The target is a DUF2255 family protein from a Chloroflexota bacterium, and the chain modelled here may be only one domain of it. The binder is a nanobody, a single antibody domain that reaches its target mainly through three loops, CDR1 to CDR3. Both chains are numbered sequentially from their first residue.

Target sequence: MEIETVSRDGVVHRTIIWIVADDRDAHVRSVRGARGRWYRELRDRPEGALILAGNRVPVRGVAASDAASIELVSDLLRAKYGHRSAASTESMLTPETLPTTLRLEPA

Starting nanobody: QVQLQESGGGLVQAGGSLTLSCAVSGLIHSIDVMGWFRQAPGKEREFVAAIILIFGYPYYTDSVKGRFTISRDNAKNTVFLQMNSLKPEDTAVYYCAAITDAAGALIGNPEDYDYWGQGTQVTVSS

The two are predicted to dock like this:
Amino acid sequence: MEIETVSRDGVVHRTIIWIVADDRDAHVRSVRGARGRWYRELRDRPEGALILAGNRVPVRGVAASDAASIELVSDLLRAKYGHRSAASTESMLTPETLPTTLRLEPA
Amino acid sequence: QVQLQESGGGLVQAGGSLTLSCAVSGLIHSIDVMGWFRQAPGKEREFVAAIILIFGYPYYTDSVKGRFTISRDNAKNTVFLQMNSLKPEDTAVYYCAAITDAAGALIGNPEDYDYWGQGTQVTVSS
């Protein structure tokens, strides 16, 4: 899945990301932590889009870096991706990544 | 690993309605897209409808828009296809399918779906 973000200069970027959801909300986390380009761009300008199976879905990124949200998203990441890529999943669970947890809302 | 099982097919008169169900089990949180495809005898499978599960966004092929509705029940891990105003050309085996990694995938391309059900027959008599 890709996220579309816009730089300060108006350049559009698309980045492959992992996305998790429960019954109510969708969430993302930067594997590169706060240095991740898509994360920084979405924090600066929260209006972005998901590219899902060839369809553009407008979204807005909202901080979800409270302890409960971080724990929920970590559990969802393990459930969705831990089977297929244990090492890559663990890279999403480091202290550097946890505060980059965002909720994605429909725009 | 995901398992999909269709139900709800049958024989119906033209203008009638059916609801297809797709029960989902296994690694259900790994699914990004649920889709319905159909295959008439001697034809290739064709896209009918899909739902992007994250926000519940539905997509339809043109010939079913306004007649078919895809939906989900997360509590029961079930995806539905409500089929109204059925026509004889809707006669086909209907397949439920899932995409677990949507990166680079297209909702209308059956080769991009990782998991498939066994199919349920829908027959619409004139």

The site on the target combines a greasy strand surface (Leu50, Leu52, Val57, Val59, Leu104, Pro106) with a helix carrying Lys80, His83 and Arg84, and a loop rich in acid (Asp22, Asp23, Asp25). Met1, Glu2 and Ile16 lie at the site too, as does the turn at Ala53 and Gly54. Everything that follows, structures and binding effects alike, is computed from modelled interfaces, not measured.

In the starting model, the binder's CDR2 supplies most of the greasy contact: Phe55 covers target Ala26, Leu50, Val57, Val59, Leu104 and Pro106, while Ile52, Ile54, Tyr57 and Tyr59 sit around it. In CDR1, Asp32 forms a salt bridge with target Lys80. CDR3 runs along target Ala53 and Gly54. This design is the first template.

The first variant carries A102S and A103L, both in CDR3. The old alanines do little, Ala102 grazing target Ala53 and Ala103 grazing Met1. Engineered into the template, the pair is predicted to tighten binding plainly, and it is carried forward. Ser102 now rests against target Leu52, and Leu103 against Glu2 and Ile16. The larger, greasy leucine probably fills space that alanine leaves open, though the two replacements are not separated.

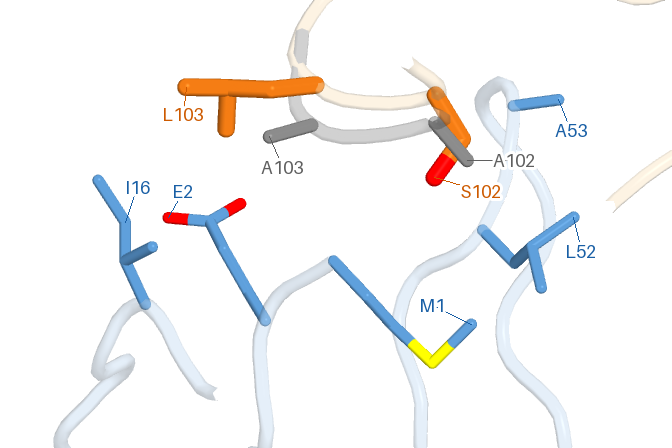
A102S and A103L beside target Met1, Glu2, Ile16, Leu52 and Ala53, with the old side chains in gray, the new ones in orange and the target's residues in blue. Only one of the repeated predictions is pictured each time, with dashes for its possible hydrogen bonds; the text counts only contacts that most of the models share.

The next variant is D32Y, in CDR1. Asp32 touches target Leu52 and holds the salt bridge with Lys80. D32Y leaves a much weaker binder by prediction, and the template stays as it was. The model settles on no reliable placement, so no new contacts can be read. The likely cost is the negative charge that answers Lys80, which tyrosine lacks.

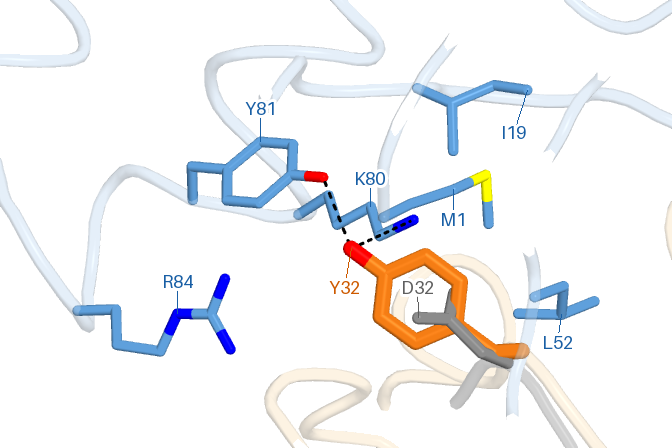
D32Y with target Met1, Ile19, Leu52, Lys80, Tyr81 and Arg84.

F55I then replaces the phenylalanine at the centre of CDR2, with its six greasy contacts on the target. Given F55I, the model would expect binding that is greatly diminished, so the replacement is dropped. Again the interface is not modelled reliably. Isoleucine is greasy too, but it is smaller and has no aromatic ring, so it probably covers too little of this surface.

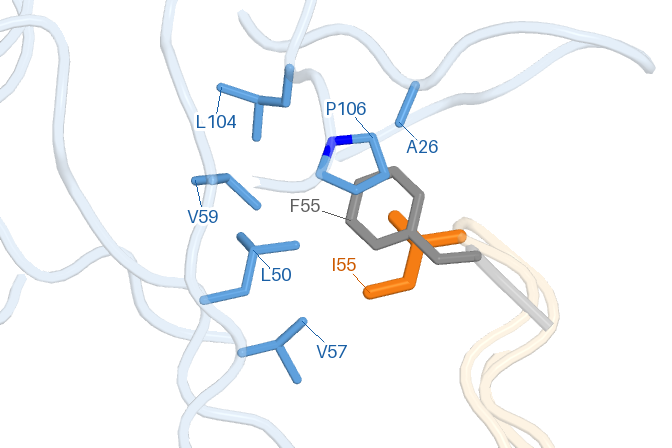
F55I with target Ala26, Leu50, Val57, Val59, Leu104 and Pro106.

H29W and Y57W come together. His29, in CDR1, only brushes target Lys80, while Tyr57, in CDR2, lies against Val57. The binder is changed at both positions, and what follows for predicted binding is a plain impairment; the template is kept. With no dependable placement to inspect, the best guess is that the added bulk is poorly accommodated, at one position or both.

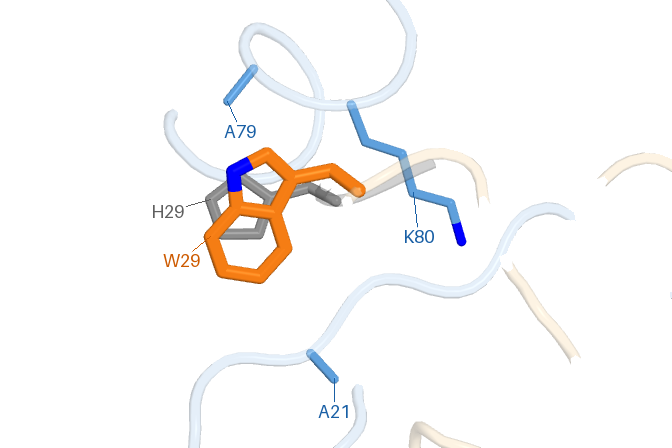
H29W near target Ala21, Ala79 and Lys80.

D32E returns to CDR1, where Asp32 still touches target Leu52 and pairs with Lys80. This replacement is predicted to tighten binding plainly, and it joins the template. Glu32 keeps the salt bridge and now reaches Met1 instead of Leu52. Nearby, the binder's His29 gains contact with target Ala79, and Ser102 with Ala53. Glutamate keeps the charge on a longer side chain, which probably suits the distance to Lys80 better.

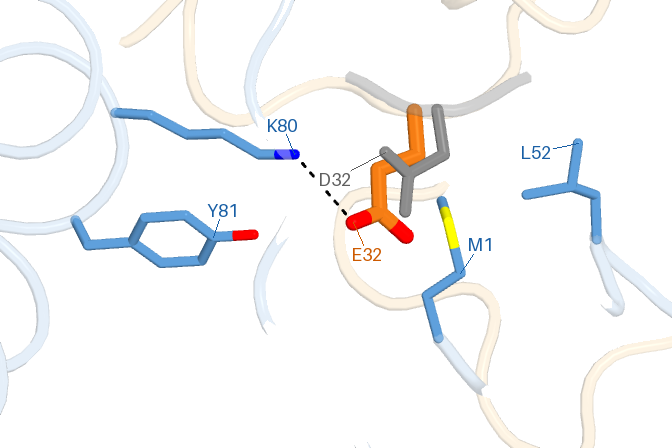
D32E with target Met1, Leu52, Lys80 and Tyr81.

F55M and Y57K change two CDR2 residues at once: Phe55 on its broad greasy patch and Tyr57 against target Val57. Together they leave what is predicted to be a far weaker binder, and neither is kept. The new contacts cannot be read with confidence. Methionine has no aromatic ring, and lysine brings a charge to a greasy neighbour; either could be responsible.

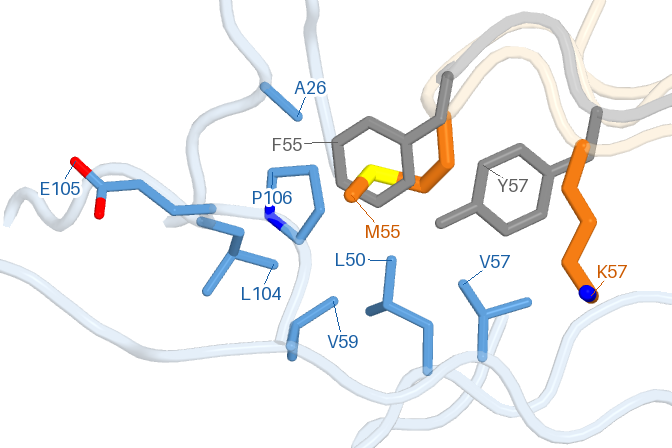
F55M and Y57K with target Ala26, Leu50, Val57, Val59, Leu104, Glu105 and Pro106.

H29F is paired with L103M. Before the change, His29 lies against target Ala79 and Lys80, and Leu103 against Glu2 and Ile16. Given H29F and L103M, the model would expect binding that is plainly diminished, and the template stands. Met103 holds both of its predecessor's contacts, whereas Phe29 only grazes Lys80. That weaker contact at position 29 may be the cause, but the pair leaves it unproven.

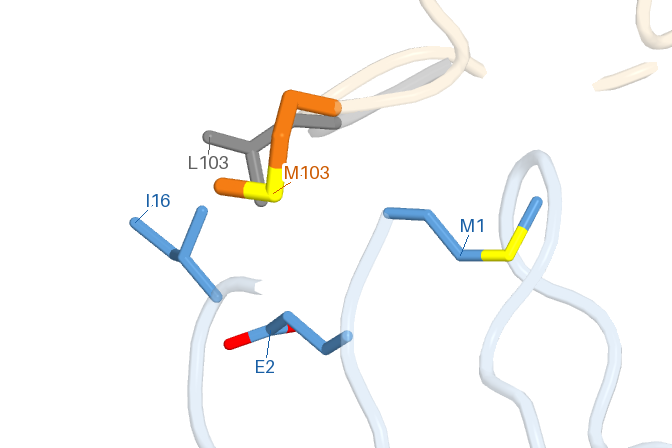
L103M with target Met1, Glu2 and Ile16.

The CDR3 replacement L106M starts from a leucine that merely skims target Ala53 and Gly54. The binder is changed by L106M, but what follows for predicted binding is no clear net effect, and the template is retained. Met106 settles more firmly against Gly54, while His29 loses its contacts with Ala79 and Lys80. The gain and the loss may cancel.

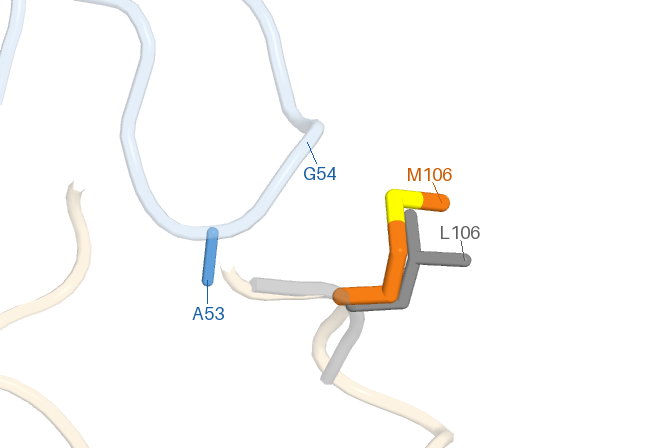
L106M with target Ala53 and Gly54.

T100E puts an acid in CDR3 where the backbone of Thr100 hydrogen-bonds to target Arg84. The replacement is predicted to preserve binding at about the same level, and it is not carried forward. Yet Glu100 forms a salt bridge with Arg84 and a hydrogen bond with His83, and the side chain of the binder's Lys76 gains a hydrogen bond to the backbone of target Asp22. The contacts do not explain why these additions bring no predicted gain.

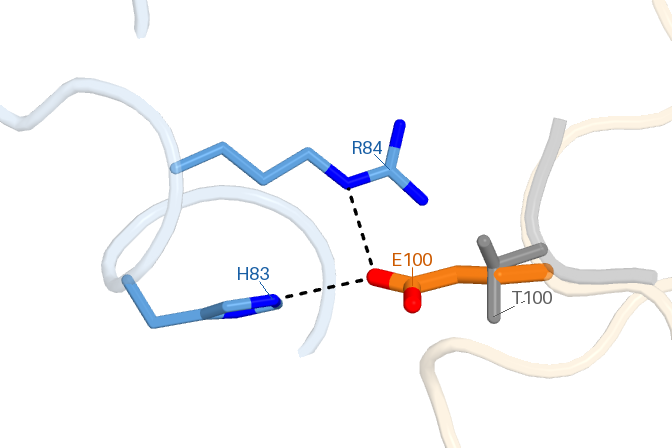
T100E with target His83 and Arg84.

Y57L is tried next in CDR2, where Tyr57 rests on target Val57. Y57L leaves a plainly stronger binder by prediction, and it enters the template. Leu57 keeps the contact with Val57, and the binder's Glu32 now also lies along Lys80. A compact, purely greasy side chain is probably a better partner for valine than the larger tyrosine with its hydroxyl.

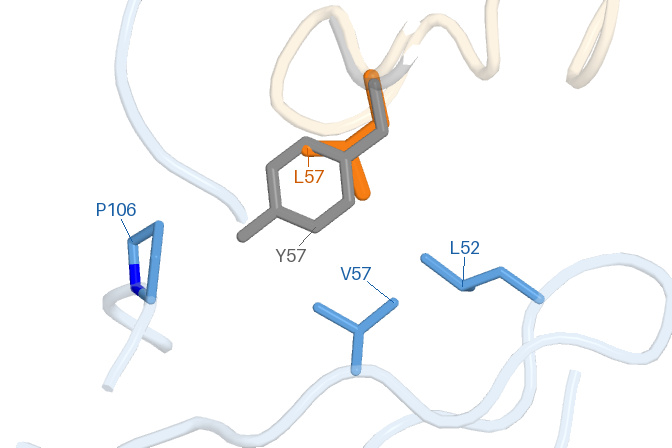
Y57L with target Leu52, Val57 and Pro106.

I52L and L53S are neighbours in CDR2. Ile52 lies against target Leu52, while Leu53 has no steady contact. Given both, the model would expect binding that is plainly improved, and both are kept. The new Leu52 of the binder still meets the target's Leu52, and Ser53 grazes Ala21 and Leu52. Around them, Ile54 gains Leu50, Ser102 regains Leu52, and Phe55 exchanges Leu50 for Glu105. Serine may simply suit a spot where a greasy side chain had no firm partner, but the pair does not show which replacement matters.

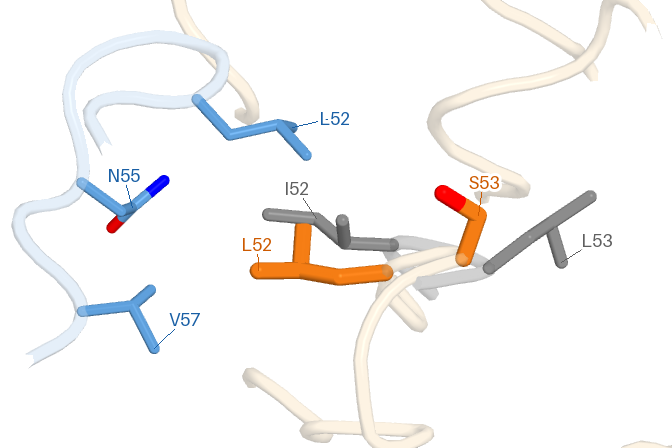
I52L and L53S with target Leu52, Asn55 and Val57.

Y59K and S102T follow. Tyr59, in CDR2, touches target Asn55; Ser102 touches Leu52 and Ala53. The binder is changed at both positions, and what follows for predicted binding is essentially nothing, so the template does not move. Lys59 and Thr102 reproduce the contacts of the residues they replace, which fits the flat result.

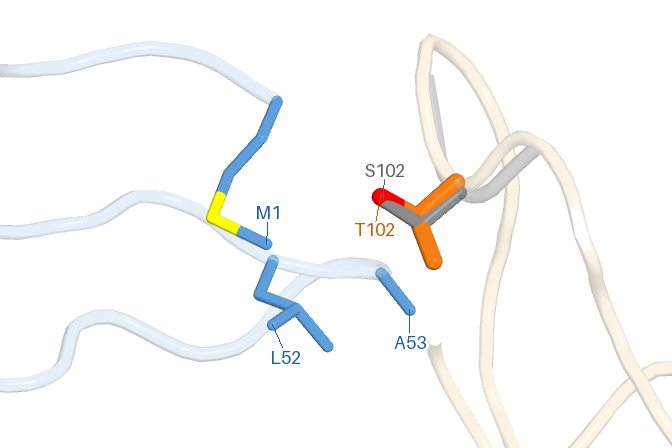
S102T with target Met1, Leu52 and Ala53.

Y59R is tried with I107M. Tyr59 again starts against target Asn55, and Ile107 is joined to Ala53 backbone to backbone. The pair is predicted to tighten binding plainly, and both replacements are carried forward. Arg59 keeps the contact and adds a hydrogen bond with Asn55, while Met107 preserves the backbone link. Val33 and Leu52 of the binder gain contact with target Leu52 and Asn55 respectively, though Ser102 loses Leu52 and Ala53. The new polar bond is a plausible source of the gain, but I107M could contribute.

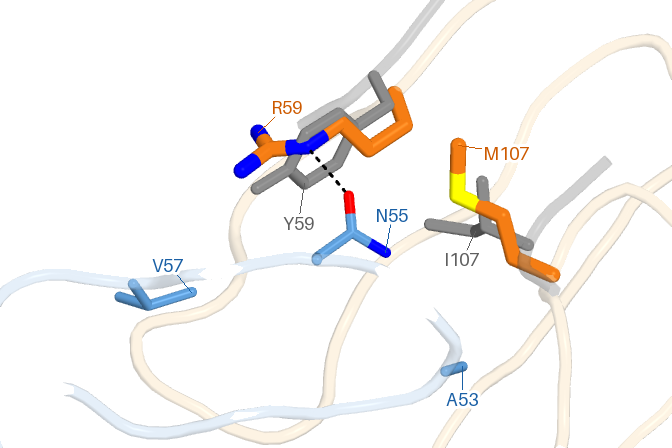
Y59R and I107M with target Ala53, Asn55 and Val57.

L52R and S53R place two positive charges side by side in CDR2. The binder's Leu52 lies against target Leu52 and Asn55, and Ser53 skims Met1, Ala21, Asp22 and Leu52. The result is predicted to be a far weaker binder, and the template is unchanged. No placement is reliable enough to describe. Charge set against greasy Leu52 is the likeliest problem, although the double change hides each arginine's share.

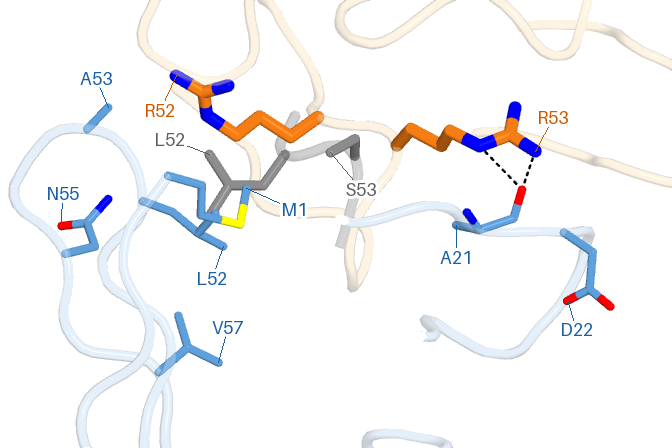
L52R and S53R with target Met1, Ala21, Asp22, Leu52, Ala53, Asn55 and Val57.

L52N and F55Y alter two of the greasy CDR2 residues. Leu52 has the contacts just described, and Phe55 covers target Asp25, Ala26, Val57, Val59, Leu104, Glu105 and Pro106. Given this pair, the model would expect binding that is greatly diminished, and the template remains. The interface cannot be read with confidence. Both replacements add polarity where the target is largely greasy, and either may be to blame.

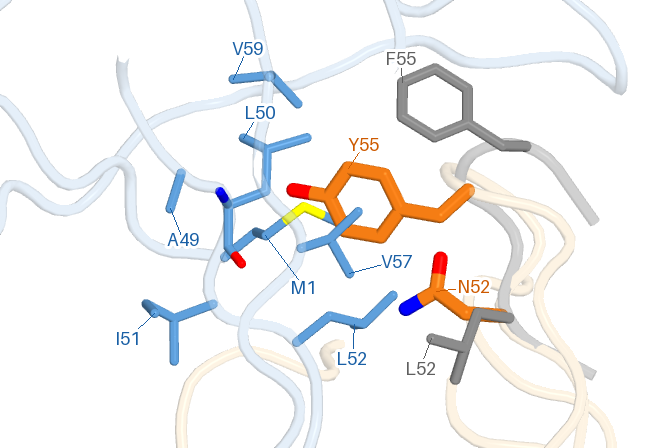
L52N and F55Y, laid onto the earlier design's pose, with target Met1, Ala49, Leu50, Ile51, Leu52, Val57 and Val59.

S53Q tests the serine that only skims the target. The binder is changed by S53Q, and what follows is no clear predicted effect on binding; the template is kept. Gln53 makes no steady contact, and Ile54 loses Met1 and Leu50. Why those losses carry no visible penalty is not clear from the contacts.

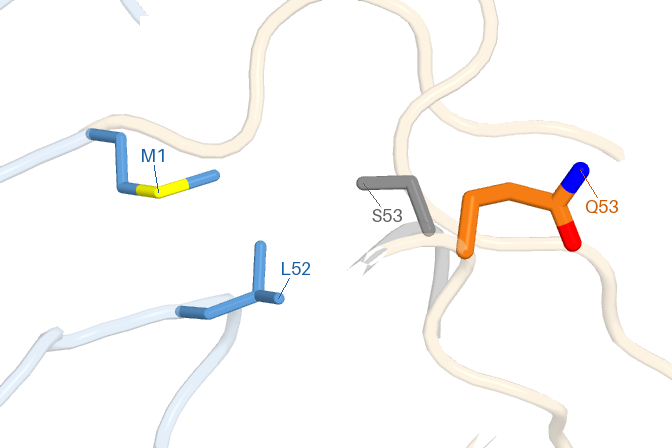
S53Q with target Met1 and Leu52.

The best design overall is therefore the template that took in Y59R and I107M. It differs from the starting nanobody by A102S, A103L, D32E, Y57L, I52L, L53S, Y59R and I107M, and it is predicted to bind far more strongly.

Final nanobody: QVQLQESGGGLVQAGGSLTLSCAVSGLIHSIEVMGWFRQAPGKEREFVAAILSIFGLPRYTDSVKGRFTISRDNAKNTVFLQMNSLKPEDTAVYYCAAITDSLGALMGNPEDYDYWGQGTQVTVSS

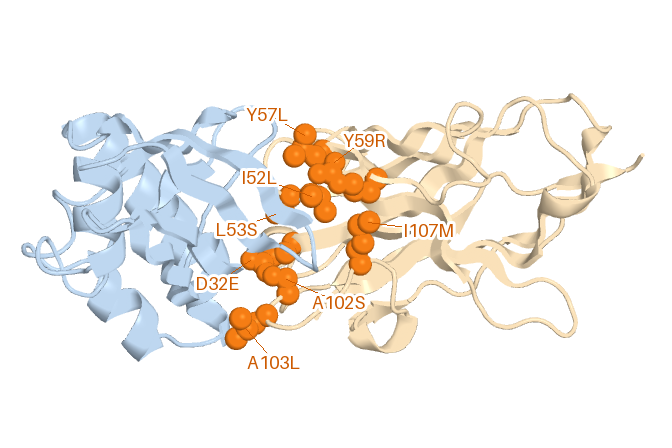
The whole final complex, with the target in pale blue, the binder in pale orange and the side chains that differ from the start as orange spheres.

For this target, the predictions favor a greasy CDR2 centred on Phe55. Isoleucine alone fails there, and methionine and tyrosine fail in company, so phenylalanine is the one to keep. Position 52 favors leucine or isoleucine against the target's Leu52; the variants with arginine or asparagine there do badly, though always with a second change. Position 57 favors leucine against Val57, and the pairs containing tryptophan or lysine fare worse. Position 53 matters less: serine and glutamine look equivalent, and arginine is suspect only as part of a pair.

In CDR1, position 32 needs an acid for Lys80, with glutamate preferred to aspartate and tyrosine to be avoided. Histidine at 29 is best left alone, since both pairs that replace it with a large aromatic lose ground. At position 59, a side chain that can hydrogen-bond with Asn55 is promising, arginine above all, with some doubt because I107M came with it. In CDR3, leucine at 103 suits the patch formed by Glu2 and Ile16, and the backbone links to Ala53 and Gly54 are worth preserving. The broader caution is that extra contacts, even a salt bridge like the one T100E adds to Arg84, do not guarantee a predicted gain.